User: Two sequences to start from. The target is the regulatory protein RecX from Gammaproteobacteria, possibly one domain of it: MKNKDPQQELNDDESQIEERAVGLLSRREHSYVELKRKLIQKGFESDAVLRVLNKLQERGWQSDQRFSEGFVRQRIMQRRGPLKIKSDLMQKGIHSSQMEEAMSVEDVDWKTLAVETLVRKFREPAKGDLKALAKRQRFLASRGFLPDHIRYAIDVTESDDWDWEHAIF
The starting binder, a 72-residue miniprotein: MDRKRLLEIAERVELVGKEDKEELLRAVKNANSAKELKERLIEMRANATNPRVARFYSLFLYLIIRYFRRRR
Where does the binder sit, and how do we know?

Reply: On a patch of RecX built from two stretches. One is helical, from S15 to R27, and runs on into a loop at R28 and E29. The other holds R59, G60, W61 and R66. The patch mixes acids (E18, E19, E29), bases (R20, R27, R28, R59, R66) and a greasy area around V22, L25 and W61. The binder meets it with its helix 1, the loop just after, and its helix 4. Structures and binding effects alike are computed, scored by a model rather than measured, so everything here is a prediction.

User: Start with Y62->F. Y62 is on the binder's helix 4, hydrogen-bonded to target E18 and lying against E18, E19, V22 and W61. Keep or toss, binding-wise?

Reply: Either; predicted binding is about the same, so the current lead keeps Y62. F62 still rests on E18, V22 and W61, without the hydrogen bond. The ring probably matters more than the hydroxyl. Binder R66 also gains a salt bridge with E18, which may help compensate.

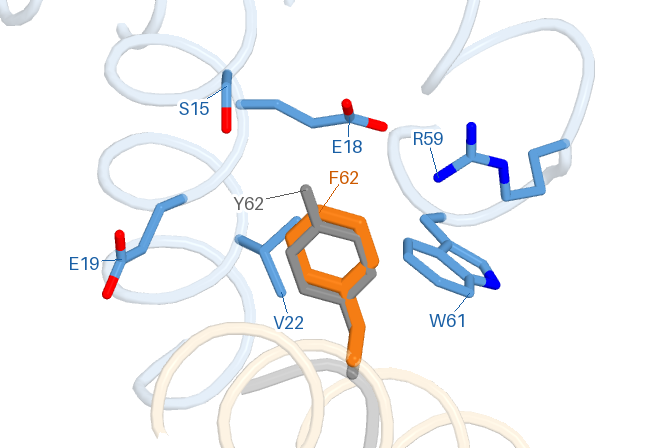
Y62->F beside target residues S15, E18, E19, V22, R59 and W61, with the old side chain gray, the new one orange and the target blue. In every panel, a dashed line is a polar contact in that particular model; the discussion ignores those that don't recur across predictions.

User: Next, R12->V/E14->H/L15->I/R66->I. R12, at the end of helix 1, lies against target R27 despite the like charge. In the loop, E14 and L15 pair with R27 backbone to backbone, and L15 also covers R28 and E29. R66, on helix 4, hydrogen-bonds to S15. Weaker or stronger?

Reply: Far weaker, by prediction, and the current lead stands. The model finds no reliable placement for this variant, so its new contacts can't be read. Replacing R66 with a greasy side chain removes a polar partner for S15, a plausible cost, but four changes came together and none can be singled out.

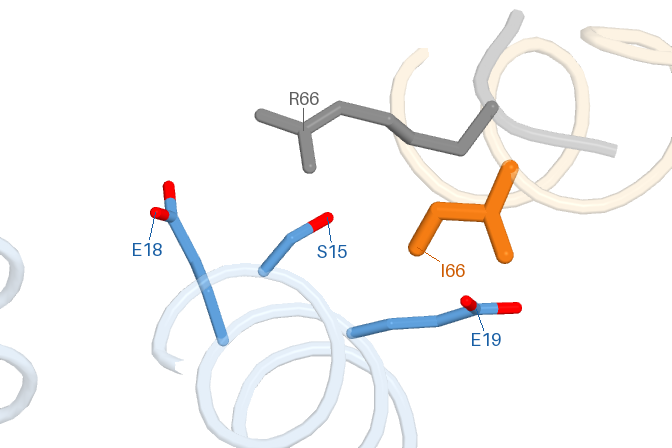
R66->I near target residues S15, E18 and E19, with the variant laid onto the earlier design's pose.

User: Now I9->M, on helix 1, where I9 has no steady contact with the target. Could you kindly advise me whether it weakens or strengthens the grip?

Reply: It strengthens it, according to the model, and M9 is carried forward into the current lead. M9 has no steady contact either, so the contacts don't explain the gain.

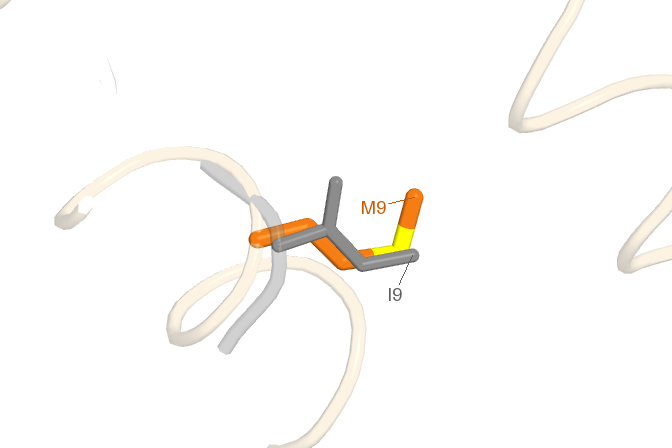
I9->M on the binder's helix 1, with no target residue close enough to be drawn.

User: Then L15->S/L59->W/Y62->S/L63->Q. In the current lead, L15 touches S26, R28 and E29 and keeps its backbone bond to R27. On helix 4, L59 sits against V22, L25, S26 and W61, Y62 has the contacts we discussed, and L63 covers V22 and G23. Does the binder now bind more or less avidly?

Reply: Much less avidly, the model predicts, so all four are dropped. No trustworthy pose comes out. Three greasy or aromatic side chains become polar ones, which likely suits the V22 and W61 area badly. The step can't say how much each change contributes, L59->W included.

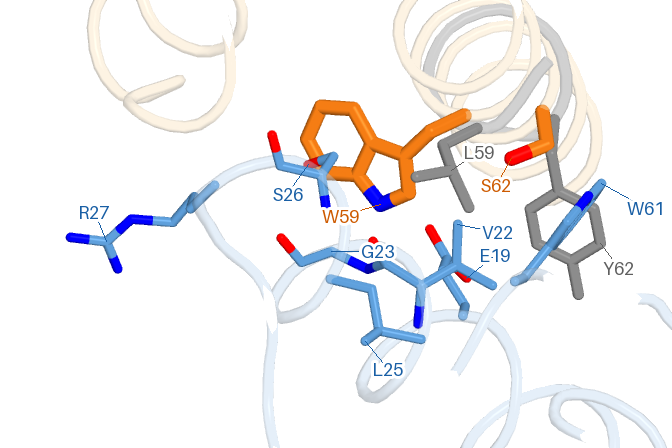
Y62->S and L59->W near target residues E19, V22, G23, L25, S26, R27 and W61, with the variant laid onto the earlier design's pose.

User: Take position 62 alone: Y62->H, replacing the tyrosine that bonds to E18 and lies on E19, V22 and W61. Is this variant worse at binding than the current lead?

Reply: Yes, far worse in the predictions, and Y62 stays. The model can't place the variant with confidence. Histidine is aromatic too, but smaller and more polar than tyrosine or phenylalanine, so it probably fills this greasy spot poorly.

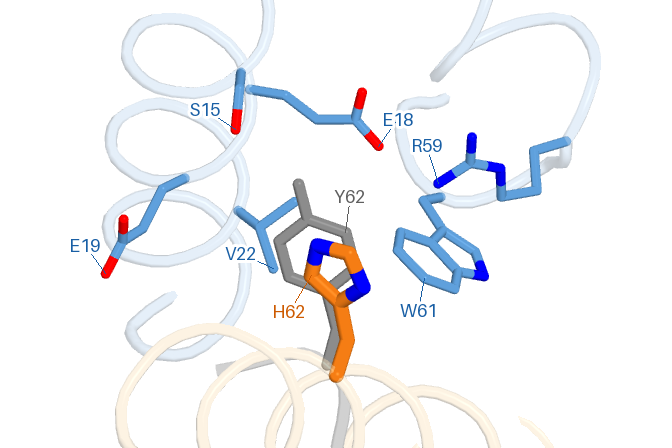
Y62->H near target residues S15, E18, E19, V22, R59 and W61, with the variant laid onto the earlier design's pose.

User: F56->D, also on helix 4. F56 makes only a light contact with target S26. Keep or toss?

Reply: Toss; predicted binding worsens greatly, and the current lead keeps F56. Again there is no dependable pose. Aspartate swaps a large greasy side chain for a small charged one, which likely fits poorly here. Still, so slight a contact with S26 doesn't account for so large a loss.

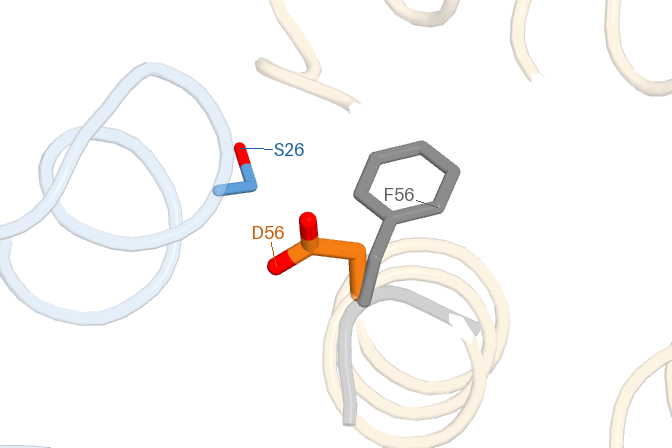
F56->D near target residue S26, with the variant laid onto the earlier design's pose.

User: R70->K, in the loop after helix 4, where R70 forms a salt bridge with target E19. Weaker or stronger?

Reply: Neither; the two are predicted to bind about equally, and the current lead keeps R70. K70 still makes the salt bridge with E19. Both side chains are long and positively charged, which probably explains the tie.

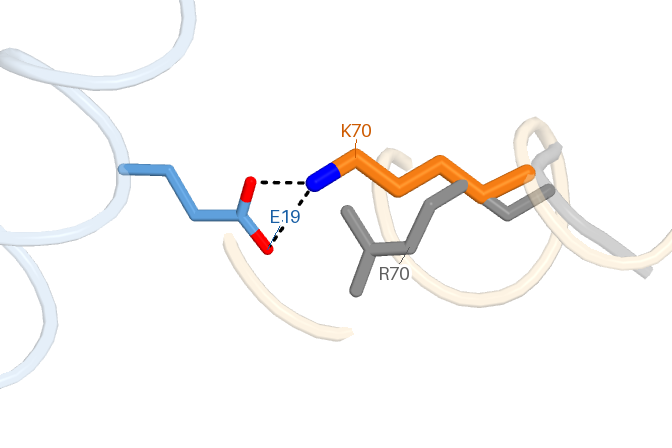
R70->K facing target residue E19.

User: Now R12->D/R52->K/R55->Y/L63->I. R12 lies by R27, and R52 has no steady contact. R55, on helix 4, forms a salt bridge with E29 and rests on W61 and R66, the latter of like charge. L63 covers V22 and G23. Does this set weaken or strengthen the grip?

Reply: It weakens it severely, by the model's estimate, and the current lead is unchanged. No credible pose emerges. Tyrosine at 55 gives up the positive charge that pairs with E29, a likely cost. On charge alone, an acid at 12 might have suited R27, yet the set fails as a whole, and the blame can't be divided.

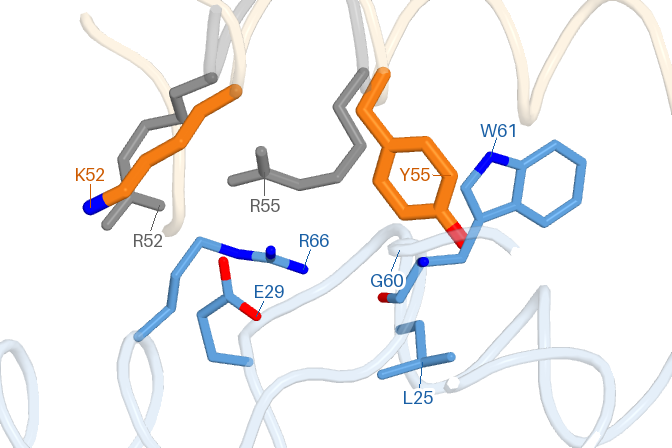
R55->Y and R52->K near target residues L25, E29, G60, W61 and R66, with the variant laid onto the earlier design's pose.

User: L15->F by itself. L15 is the loop leucine touching S26, R28 and E29, with its backbone bonded to that of R27. After this change, does the binder bind more or less avidly?

Reply: Less avidly, it is predicted, so L15 stays. The loss is plain but not drastic, and this variant does have a readable pose. F15 touches S26, R27 and R28, but the backbone bond to R27 and the contact with E29 are gone. The bulkier ring probably fits less neatly in this loop.

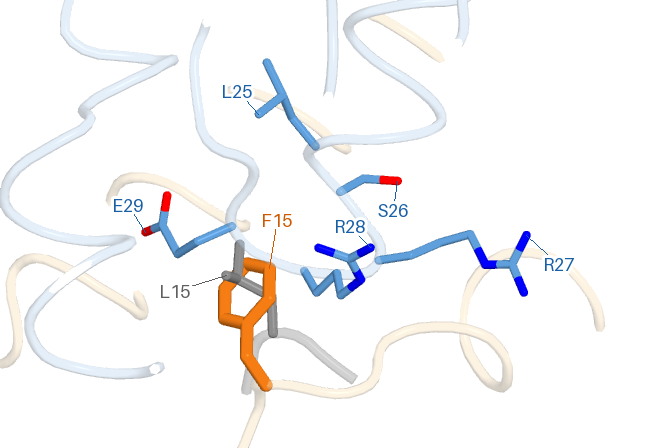
L15->F near target residues L25, S26, R27, R28 and E29.

User: R12->K/E14->L/Y62->K/R70->M. That alters R12 beside R27, the E14 backbone bond to R27, Y62 with its E18 bond and greasy contacts, and the R70 salt bridge with E19. Is this variant worse than the current lead?

Reply: Yes, far worse as modelled, and nothing is carried forward. There is no confident placement to read. Lysine at 62 loses the aromatic ring, and methionine at 70 can't form the salt bridge with E19. Either could hurt, but the step doesn't separate them.

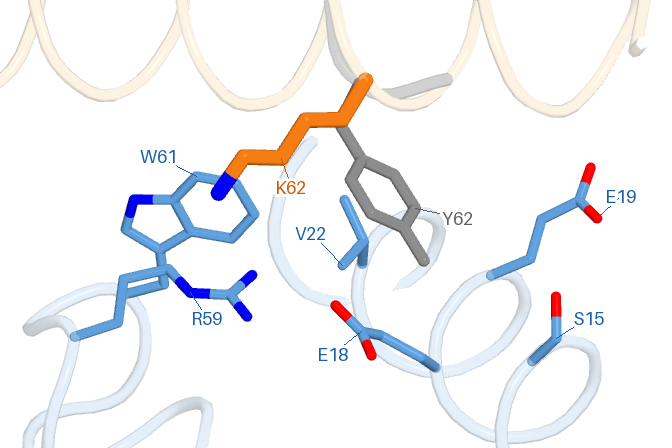
Y62->K near target residues S15, E18, E19, V22, R59 and W61, with the variant laid onto the earlier design's pose.

User: Y62->R alone, then. The tyrosine sits beside two acids, E18 and E19, as well as V22 and W61. Keep or toss?

Reply: Toss; binding is predicted to fall sharply, and Y62 remains. The model again settles on no pose. Arginine has the right charge for the acids, but that evidently doesn't make up for the lost ring, perhaps because V22 and W61 favor a greasy, aromatic neighbor.

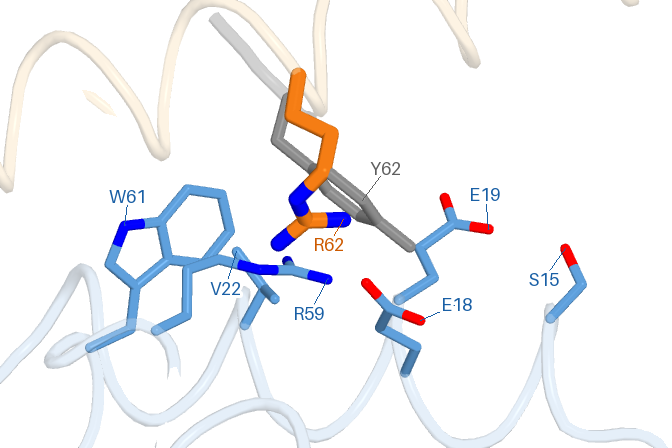
Y62->R near target residues S15, E18, E19, V22, R59 and W61, with the variant laid onto the earlier design's pose.

User: L59->M, at the helix 4 leucine lying on V22, L25, S26 and W61. Is the binder weaker or stronger?

Reply: Stronger, by prediction, and M59 joins M9 in the current lead. M59 touches the same four target residues. Methionine is also greasy but more flexible, so it may settle against them a little better, though the contact list itself shows no difference.

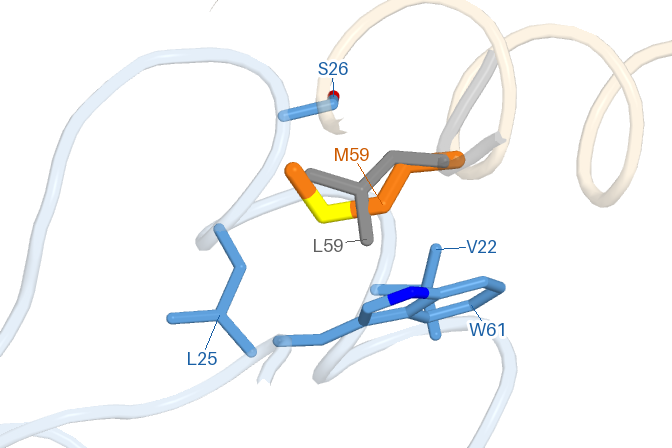
L59->M near target residues V22, L25, S26 and W61.

User: A54->I/F56->L/S58->Q/R70->K. A54 has no steady contact, F56 touches S26, S58 touches W61, and R70 pairs with E19. Does the set weaken or strengthen the grip?

Reply: It strengthens it, the model expects, and all four changes enter the current lead. L56 still touches S26 and Q58 still touches W61, while I54 has no steady contact. K70 no longer holds E19. Elsewhere, E14 gains a salt bridge with R27, F60 reaches S26 and Y62 reaches R59, while L15 loses S26, Y62 loses V22 and L63 loses G23. The new salt bridge may help, but the gain belongs to the set.

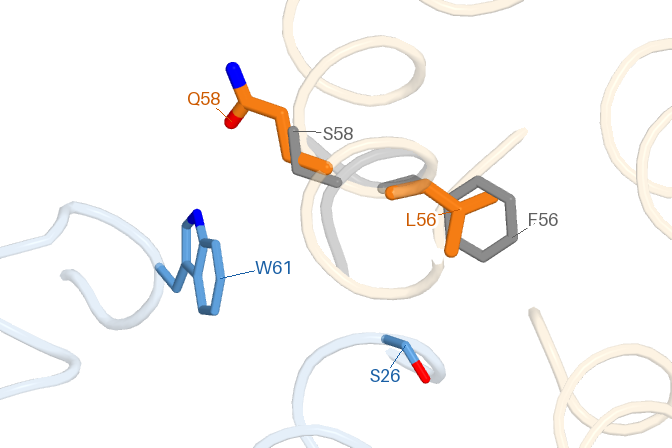
S58->Q and F56->L near target residues S26 and W61.

User: E14->G tests that loop residue, which now has both a backbone bond and a salt bridge to R27. Does the binder bind more or less avidly?

Reply: Far less avidly, in the model's view, so E14 stays. G14 has no side chain to pair with R27, and its backbone bonds to S26 instead. F60 also loses S26. The missing negative charge is the likeliest reason.

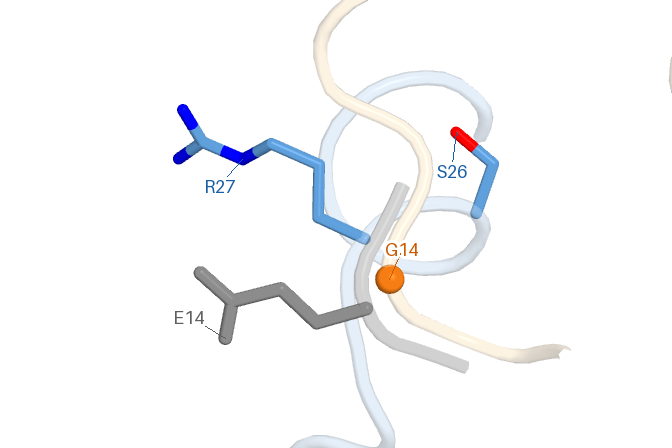
E14->G near target residues S26 and R27.

User: K4->A, on helix 1, where K4 has no steady contact with the target. Is this variant worse than the current lead?

Reply: No, it is predicted to be about equivalent, and K4 stays. A4 doesn't touch the target either, which fits the lack of effect.

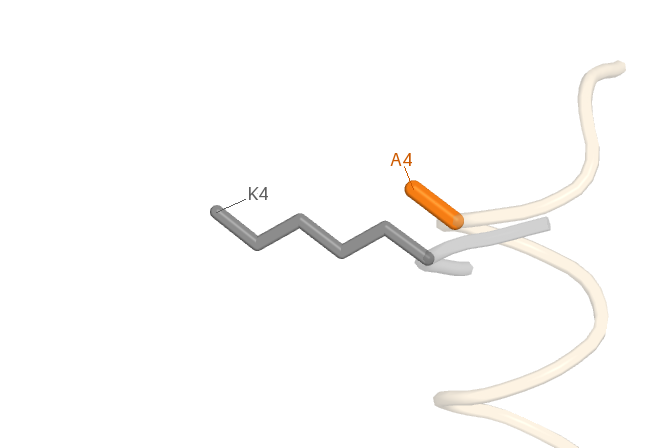
K4->A on the binder's helix 1, with no target residue close enough to be drawn.

User: M9->W/R12->G/V13->E/E14->K. M9 now brushes G23 and S26, R12 is near R27, V13 lightly meets S26 and R27, and E14 holds R27 by backbone and side chain. Keep or toss?

Reply: Toss; predicted binding drops steeply, and the current lead is untouched. No reliable pose is found. Lysine at 14 would set a positive charge against R27, a probable cost that agrees with the E14->G result, though the other three changes may contribute.

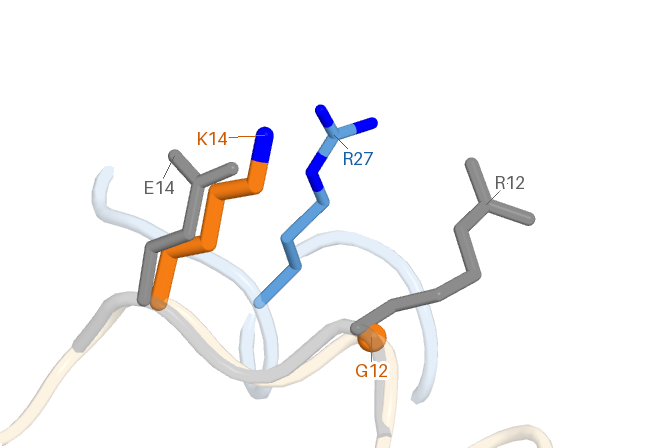
E14->K and R12->G near target residue R27, with the variant laid onto the earlier design's pose.

User: Which design stands at the end?

Reply: The one carrying I9->M, A54->I, F56->L, S58->Q, L59->M and R70->K. It is predicted to bind far better than the start, with a confidently modelled interface. Final binder: MDRKRLLEMAERVELVGKEDKEELLRAVKNANSAKELKERLIEMRANATNPRVIRLYQMFLYLIIRYFRKRR

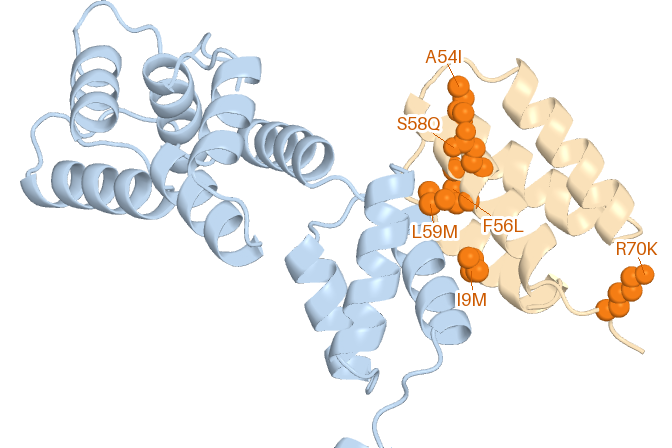
The whole final complex, target pale blue and binder pale orange, with the side chains that differ from the start as orange spheres.

User: So what does this patch of RecX want from a binder?

Reply: The predictions favor a large aromatic ring at 62, against E18 and W61. Tyrosine and phenylalanine rank alike, while histidine and arginine fail alone, and serine and lysine fail within sets. At 59, they favor a flexible greasy side chain over V22, L25, S26 and W61, with methionine ahead of leucine.

In the loop, keep an acid at 14 to face R27, and leucine at 15, since phenylalanine there costs binding. At 56, avoid aspartate; leucine is acceptable within a winning set. At 70, lysine can replace arginine, even though the salt bridge with E19 is absent from the final model.

R55, with its salt bridge to E29, and L63, against V22, look worth keeping, as do R12 and R66. But those four were altered only in sets that failed, so their own importance is unproven. Finally, M9 helps without a contact to explain it: the contact list is a guide, not the whole account.